Single changes in a minibinder against lumazine-binding protein

The target is lumazine-binding protein from Rheinheimera, or possibly one domain of it.

Target sequence: MKSFVLSVALLFAFNSVPAKAQSTDAELVQQVIQSAYIDGFANLVDISAMERGFHPSFEVLRLKDGNVEKTPIAHWIAGAKKRVENAAGAAPQIIYTGKYLQLDVTGSVAVSKLEVYKSDKLAYTDYLSLYKFDEGWRIVSKVSHSH

Starting binder sequence: SQLKKILADFGKAVADKKLSLAKRLEYKRYYTRRLGVYLRANGADDLAKKAQAKLKAMSVEEVAKKLAPKDFDGIKEIFKGDPESVKILDKLLS

Co-folded model of the target and the binder:
């Protein structure tokens, strides 16, 4: 074990450039949120990205009148499909963007704080939680503040 | 074709001088993603990846110039030196 570790260190010391090309878990988490939540759910560009990036157990947790209301991912996907059908190919008047304020990763757990803008106006501050599954990072919960 | 409509709407949005630069950039990101989704839905996954990467690297003004021609020559020129991508684009534009 000790001799093997030294040998690996020497190899990296001579040819360490490949280690700089790796995507971090924070970058991967942001890519999942961008594709599934912003491009998929918010902007309705890629509904299939919702199915890849949200875990089947995902729920939105809303505080309403002192209680927590839960909306499962299946309802979000169904609603997104209906909104695409209702738009009938019409160009969007409102485009959503995300500004990532925090991306905290510990092992296979992540939390992201992001601001969501309707065009140039701040609309939501979201807190998203993720796990890293065998197939990759997936979003498992969302709590939010409406501005 | 549906591809023609996407490209026409894309070009119109990014060339609109009445919009702020920030808004034109928002439309560039939106339509780049919409184009990629359309191409993947039509079995052109490699072209979708290439198109998104190339359009993301271009400025709003560069995209506006490429999408201005009504015959769609500008989008095909983005793939200069990649005749397979041009062939697929021609097929989907027909």
């Amino acid at each position: 074990m000790k001799s093997f570790v030294l040998s690996v260190a020497l190899l990296f010391a001579f040819n360490s450039v490949p280690a700089k090309a790796q995507s971090t878990d924070a970058e991967l988490v942001q890519q999942v949120i961008q594709s599934a939540y912003i491009d998929g759910f918010a902007n309705l560009v890629d509904i299939s990205a919702m199915e890849r990036g949200f875990h089947p157990s995902f729920e939105v947790l809303r505080l309403k009148d002192g209680n927590v209301e839960k909306t499962p991912i299946a309802h979000w996907i169904a609603g997104a499909k209906k909104r695409v059908e209702n738009a009938a190919g019409a160009a969007p008047q409102i485009i959503y963007t995300g500004k990532y304020l925090q991306l905290d990763v510990t092992g296979s757990v992540a939390v992201s704080k992001l601001e969501v803008y309707k065009s140039d106006k701040l609309a939501y501050t979201d807190y998203l939680s993720l796990y890293k599954f065998d197939e990759g990072w997936r979003i498992v919960s969302k709590v939010s503040h409406s501005h | 074709s549906q591809l023609k409509k996407i490209l026409a709407d894309f070009g119109k949005a990014v060339a609109d001088k009445k919009l702020s630069l920030a808004k034109r950039l928002e439309y560039k990101r939106y339509y780049t993603r919409r184009l990629g989704v359309y191409l993947r839905a039509n079995g052109a996954d490699d072209l979708a990846k290439k198109a998104q990467a190339k359009l993301k690297a271009m400025s709003v003004e560069e995209v506006a110039k490429k999408l201005a021609p009504k015959d769609f020559d500008g989008i095909k020129e983005i793939f200069k030196g990649d005749p397979e991508s041009v062939k697929i684009l021609d097929k989907l534009l027909s």

All structures and binding outcomes described here come from computation, and none has been measured.

The first mutant, p.Arg33Lys, alters a residue in the binder's second helix that forms a salt bridge with target Asp39. There is reason to expect that the change strengthens binding, and the mutant becomes the current lead. Lys33 keeps the same salt bridge, so the contacts do not explain the advantage, although either positive side chain suits this acidic partner.

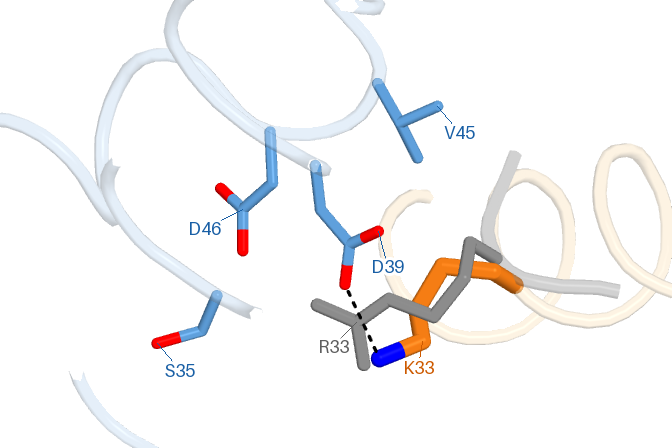
The change p.Arg33Lys, with the old side chain in gray, the new one in orange, and target Ser35, Asp39, Val45 and Asp46 in blue. Here and below, any dashes link polar atoms that lie close in one sampled model; some don't hold up in repeat predictions, and the text doesn't count them.

The change p.Glu26Ile, also in the second helix, replaces a glutamate that rests against target Ile95. Computationally, this mutant binds comparably to the current lead, which is retained. Ile26 touches target Asn43 as well as Ile95, and the binder shifts. Binder Ala22 reaches target Thr97, while binder Lys23 meets Ile95 and pairs with Asp120. In exchange, binder Tyr30, Lys33 and Val37 lose their contacts with target Ile95, Asp39 and Asp46, respectively. The gains and losses probably cancel.

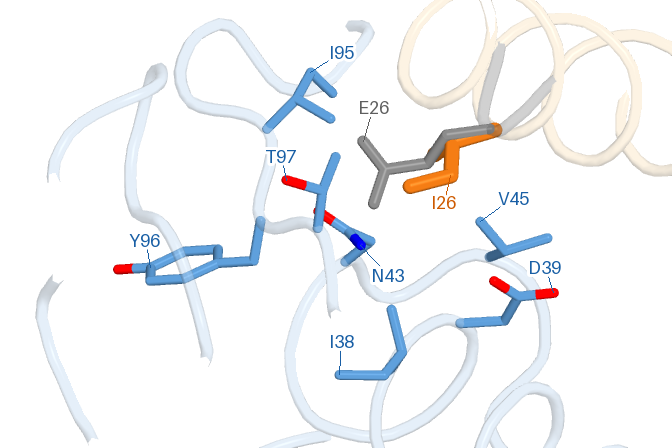
The change p.Glu26Ile near target Asp39, Asn43, Ile95 and Thr97, with the old binder superposed on the new pose.

In p.Val37Met, methionine replaces a second-helix valine that lies against Val45 and Asp46 in a target loop. The predicted result is a large loss of affinity. No reliable bound arrangement emerges, perhaps because the longer side chain cannot fit where the compact valine sits.

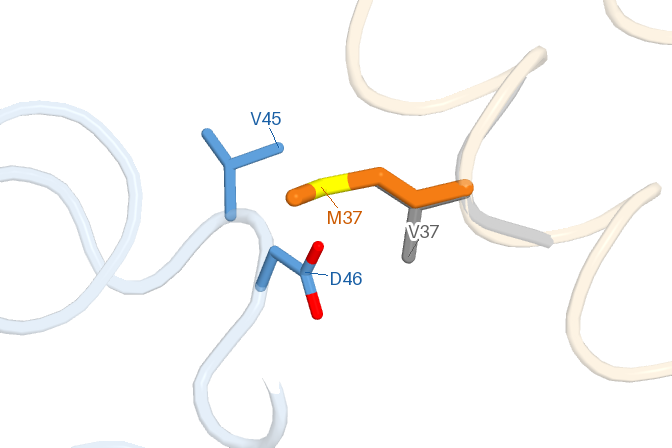
The change p.Val37Met beside target Val45 and Asp46, with the mutant overlaid on the earlier pose.

Binder Tyr27, on the same helix, hydrogen-bonds to the backbone of target Pro92 and packs against Ile95. With p.Tyr27Lys in place, the binder is predicted to fall far short of the current lead. Its position on the target becomes uncertain. A flexible, charged lysine is probably a poor substitute for an aromatic ring on this largely nonpolar loop.

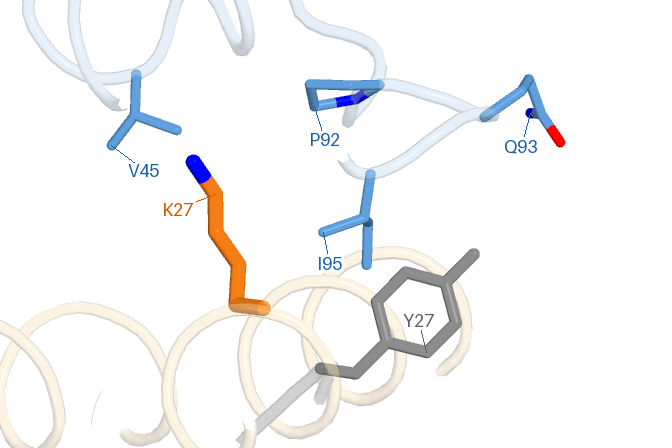
The change p.Tyr27Lys with target Val45, Pro92, Gln93 and Ile95.

The mutant p.Val37Phe puts an aromatic ring in place of the binder valine touching target Val45 and Asp46. Binding is expected to weaken, and the model cannot place the binder with confidence. As with methionine, the extra bulk may hold the helix away from the loop.

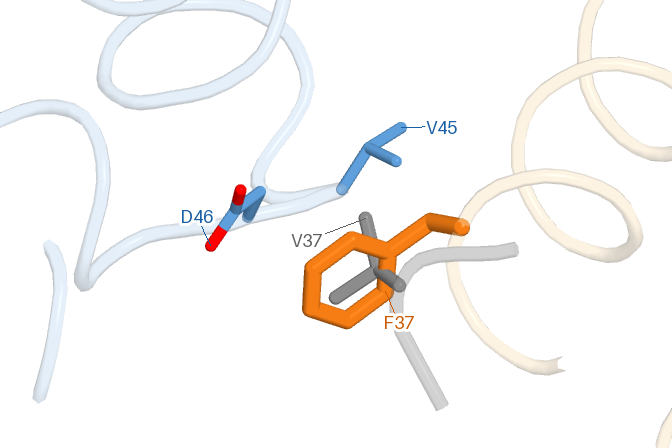
The change p.Val37Phe next to target Val45 and Asp46.

The change p.Lys5Glu reverses a charge in the binder's first helix, where lysine contacts target Gly89. In the calculations, this mutant compares unfavorably with the current lead and has no well-defined pose. A contact with glycine does not readily explain a charge preference, though the shorter, acidic glutamate may be less suited to the loop's backbone carbonyls.

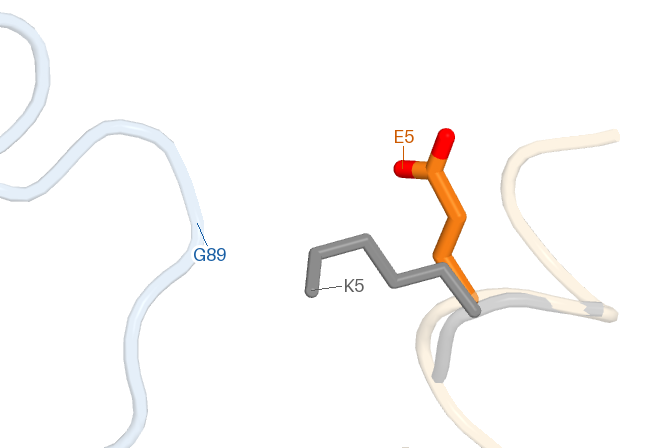
The change p.Lys5Glu near target Gly89.

Another charge reversal, p.Glu26Lys, affects the binder glutamate that leans on target Ile95. Predicted affinity falls, and no dependable complex is obtained. Because isoleucine is tolerated here, losing the negative charge is unlikely to be the whole cause. Adding a positive charge to an already basic helix may be the difficulty, but the contacts leave this open.

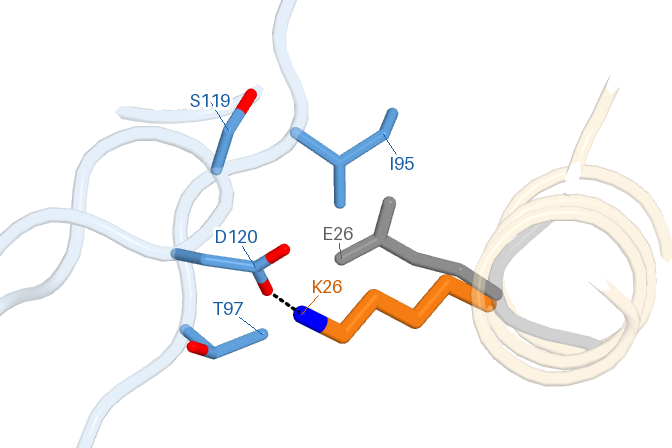
The change p.Glu26Lys with target Ile95, Thr97, Ser119 and Asp120.

The mutant p.Tyr27Leu exchanges the binder tyrosine that bonds to the target's Pro92 backbone and covers Ile95. Carrying leucine, the modelled binder underperforms the current lead by a wide margin and finds no convincing pose. Hydrophobicity alone appears insufficient, since leucine has neither the flat ring nor the hydroxyl.

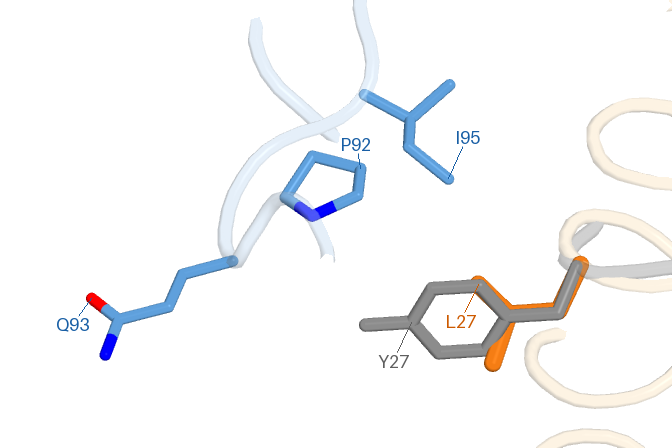
The change p.Tyr27Leu by target Pro92, Gln93 and Ile95, with the mutant superposed on the earlier pose.

In p.Tyr27Ile, the same tyrosine, in contact with target Pro92 and Ile95, gives way to a β-branched residue. There are grounds to expect much weaker binding. The placement is again unresolved. Lysine, leucine and isoleucine together suggest that the site needs tyrosine's ring, its hydroxyl or both.

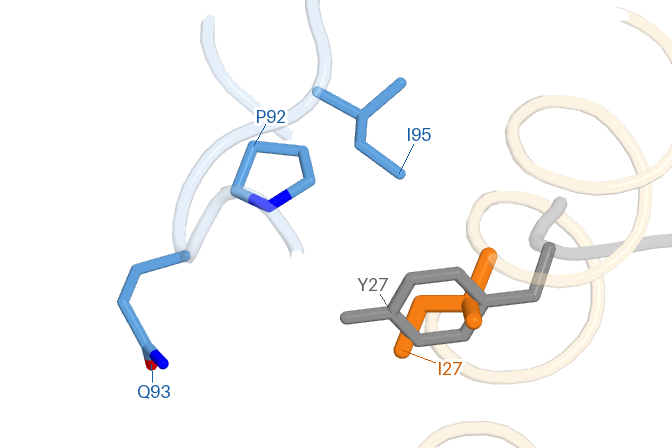
The change p.Tyr27Ile alongside target Pro92, Gln93 and Ile95.

The change p.Arg34Phe replaces a second-helix arginine that only grazes target Val45 and Gly89 in the current lead. Computationally, the mutant binds far less favorably, and it yields no trustworthy arrangement. Such light contacts say little about why, but a rigid, uncharged ring may fit poorly between the target loops where a flexible, basic chain can adapt.

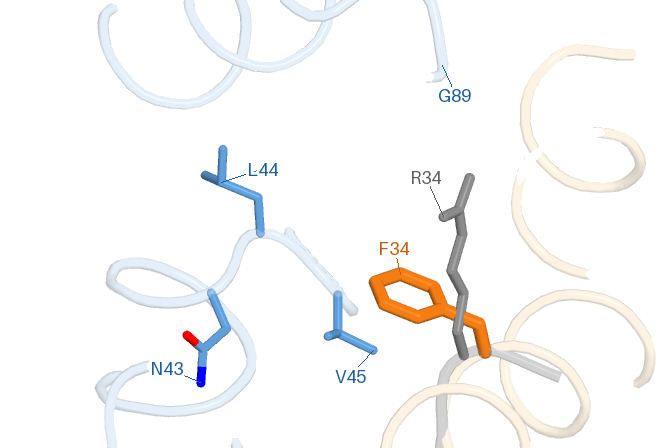
The change p.Arg34Phe near target Asn43, Leu44, Val45 and Gly89, with the mutant overlaid on the earlier pose.

The mutant p.Val37Ile adds a methylene group to the binder residue resting on target Val45 and Asp46. It brings a steep drop in predicted affinity, with no secure pose. Isoleucine preserves valine's branching and nonpolar character, so the result suggests very little spare room.

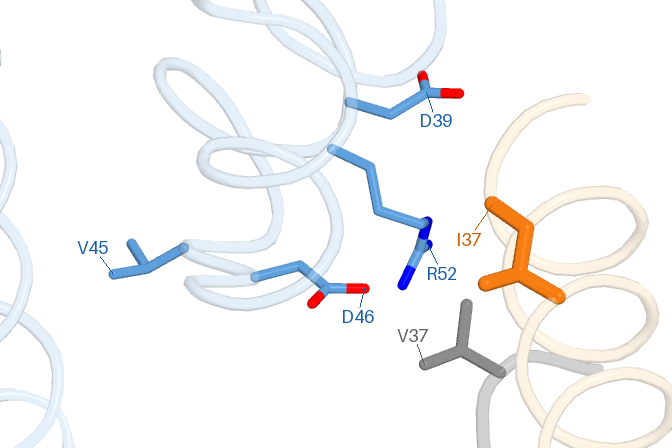
The change p.Val37Ile with target Asp39, Val45, Asp46 and Arg52.

The change p.Val37Leu both enlarges that valine and moves its branch point outward, at the same contact with target Val45 and Asp46. With leucine in place, the binder is predicted to trail far behind the current lead. Its bound position is undetermined. Every larger residue tried here fares worse, which points to a tight fit, although size alone cannot explain why phenylalanine costs the least.

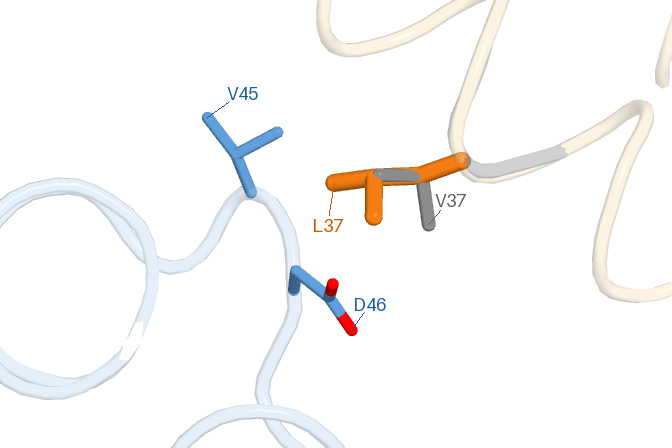
The change p.Val37Leu beside target Val45 and Asp46, with the mutant superposed on the earlier pose.

In p.Arg34Lys, lysine replaces the binder arginine that brushes target Val45 and Gly89. Stronger binding is expected, and this mutant becomes the current lead, carrying Lys33 and Lys34. The new residue makes only marginal contact with Val45, so added interactions do not account for the gain. Taken with the phenylalanine result, it suggests that a slim, flexible, positive side chain is easiest to accommodate.

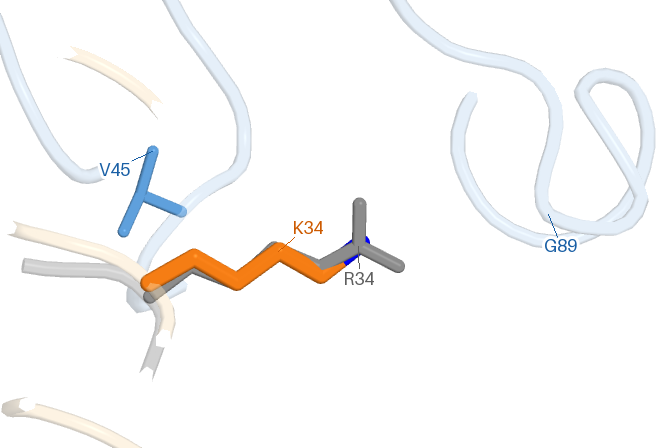
The change p.Arg34Lys with target Val45 and Gly89.

The change p.Tyr30Trp enlarges a second-helix aromatic residue that sits against target Val45, Pro92 and Ile95. In the calculations, the mutant binds far more favorably than the current lead and takes its place. Trp30 keeps those contacts, extends to target Ala90 and Ala91, and hydrogen-bonds to the backbone of target Asn43, presumably through its indole NH. The broader ring probably fills the nonpolar surface between the loops more completely.

The surrounding contacts also adjust. Binder Lys5 and Tyr31 gain hydrogen bonds to the backbones of target Ala88 and Ala91, respectively, and binder Lys34 settles against target Val45. Meanwhile, binder Tyr27 loses its bond and packing with target Pro92, and binder Val37 leaves Val45. The predicted benefit may therefore owe something to this reseating as well as to the ring's own contacts.

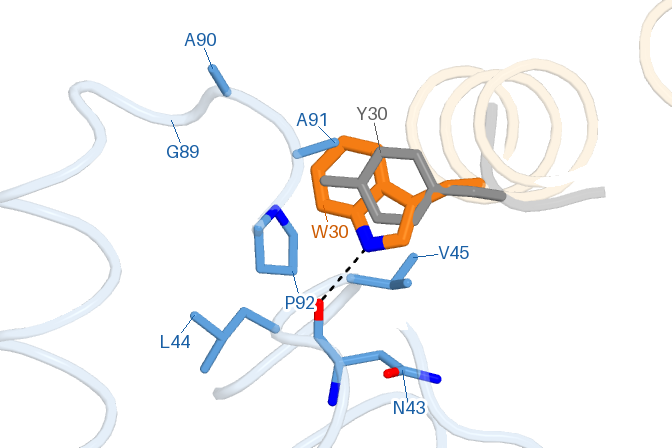
The change p.Tyr30Trp among target Asn43, Val45, Ala90, Ala91 and Pro92.

The mutant p.Tyr31Leu replaces the neighboring binder tyrosine, which now packs against target Ala91 and hydrogen-bonds to its backbone. Predicted affinity declines sharply, and the current lead stands. No credible pose is found. Leucine lacks both the hydroxyl and the ring's reach, and either loss could loosen the hold on this loop.

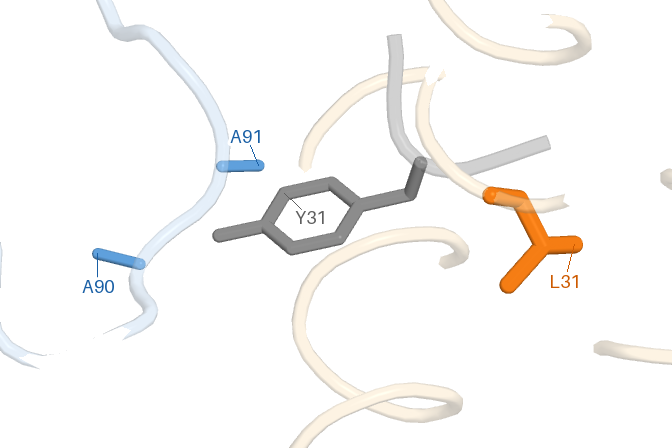
The change p.Tyr31Leu near target Ala90 and Ala91.

The change p.Trp30Val shrinks the binder residue that bonds to the target's Asn43 backbone and spans Val45, Ala90, Ala91, Pro92 and Ile95. With valine in place, the modelled binder performs far worse than the current lead and cannot be positioned reliably. Valine probably leaves much of this surface uncovered, consistent with the computed preference for tryptophan over tyrosine and for either over a small aliphatic residue.

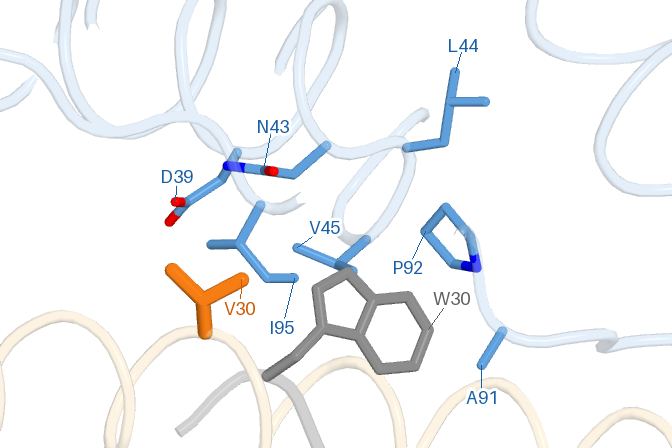
The change p.Trp30Val with target Asn43, Val45, Ala91, Pro92 and Ile95.

The best design overall combines p.Arg33Lys, p.Arg34Lys and p.Tyr30Trp. It is predicted to bind far better than the starting binder, and its interface is modelled with confidence.

Final binder sequence: SQLKKILADFGKAVADKKLSLAKRLEYKRWYTKKLGVYLRANGADDLAKKAQAKLKAMSVEEVAKKLAPKDFDGIKEIFKGDPESVKILDKLLS

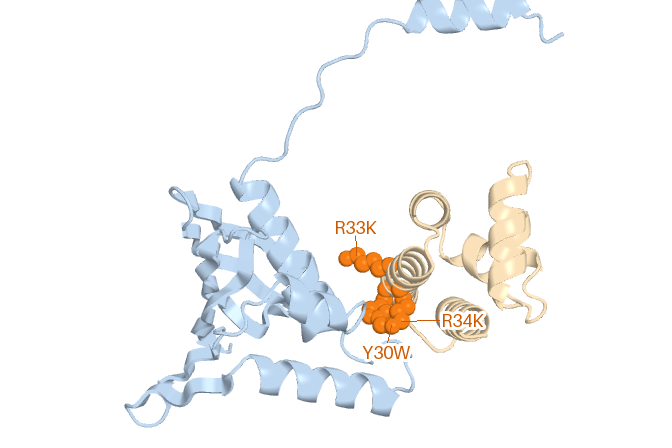
The whole final complex, with the target in pale blue, the binder in pale orange and the side chains that differ from the start as orange spheres.

For this target, the predictions favor a helix that lays aromatic side chains across nonpolar loop residues and offers hydrogen bonds to exposed backbone. Binder position 30 is central and is best served by tryptophan, which reaches from target Asn43 and Val45 to the stretch from Ala90 to Ile95. Tyrosines are favored on either side, with binder Tyr27 against target Ala91 and Ile95 and binder Tyr31 bonded to the Ala91 backbone.

Around this core, the predictions prefer lysine to arginine at binder position 33, opposite target Asp39, and at 34, against target Val45. They also favor keeping the compact binder Val37 beside target Asp46, and binder Lys5, which bonds to the target's Ala88 backbone. Binder position 26 accepts glutamate or isoleucine, and in the final model its glutamate touches target Ile95 and hydrogen-bonds to Ser119. Binder Lys23 bonds to the backbone of target Gln93 but is untested.

The predictions argue against nonaromatic replacements at binder positions 27, 30 and 31, residues larger than valine at 37, phenylalanine at 34, and charge reversal at 5 or 26. The preferences at 5, 26, 27, 33, 34 and 37 come from designs that still carry Tyr30, so they are less certain in the presence of Trp30.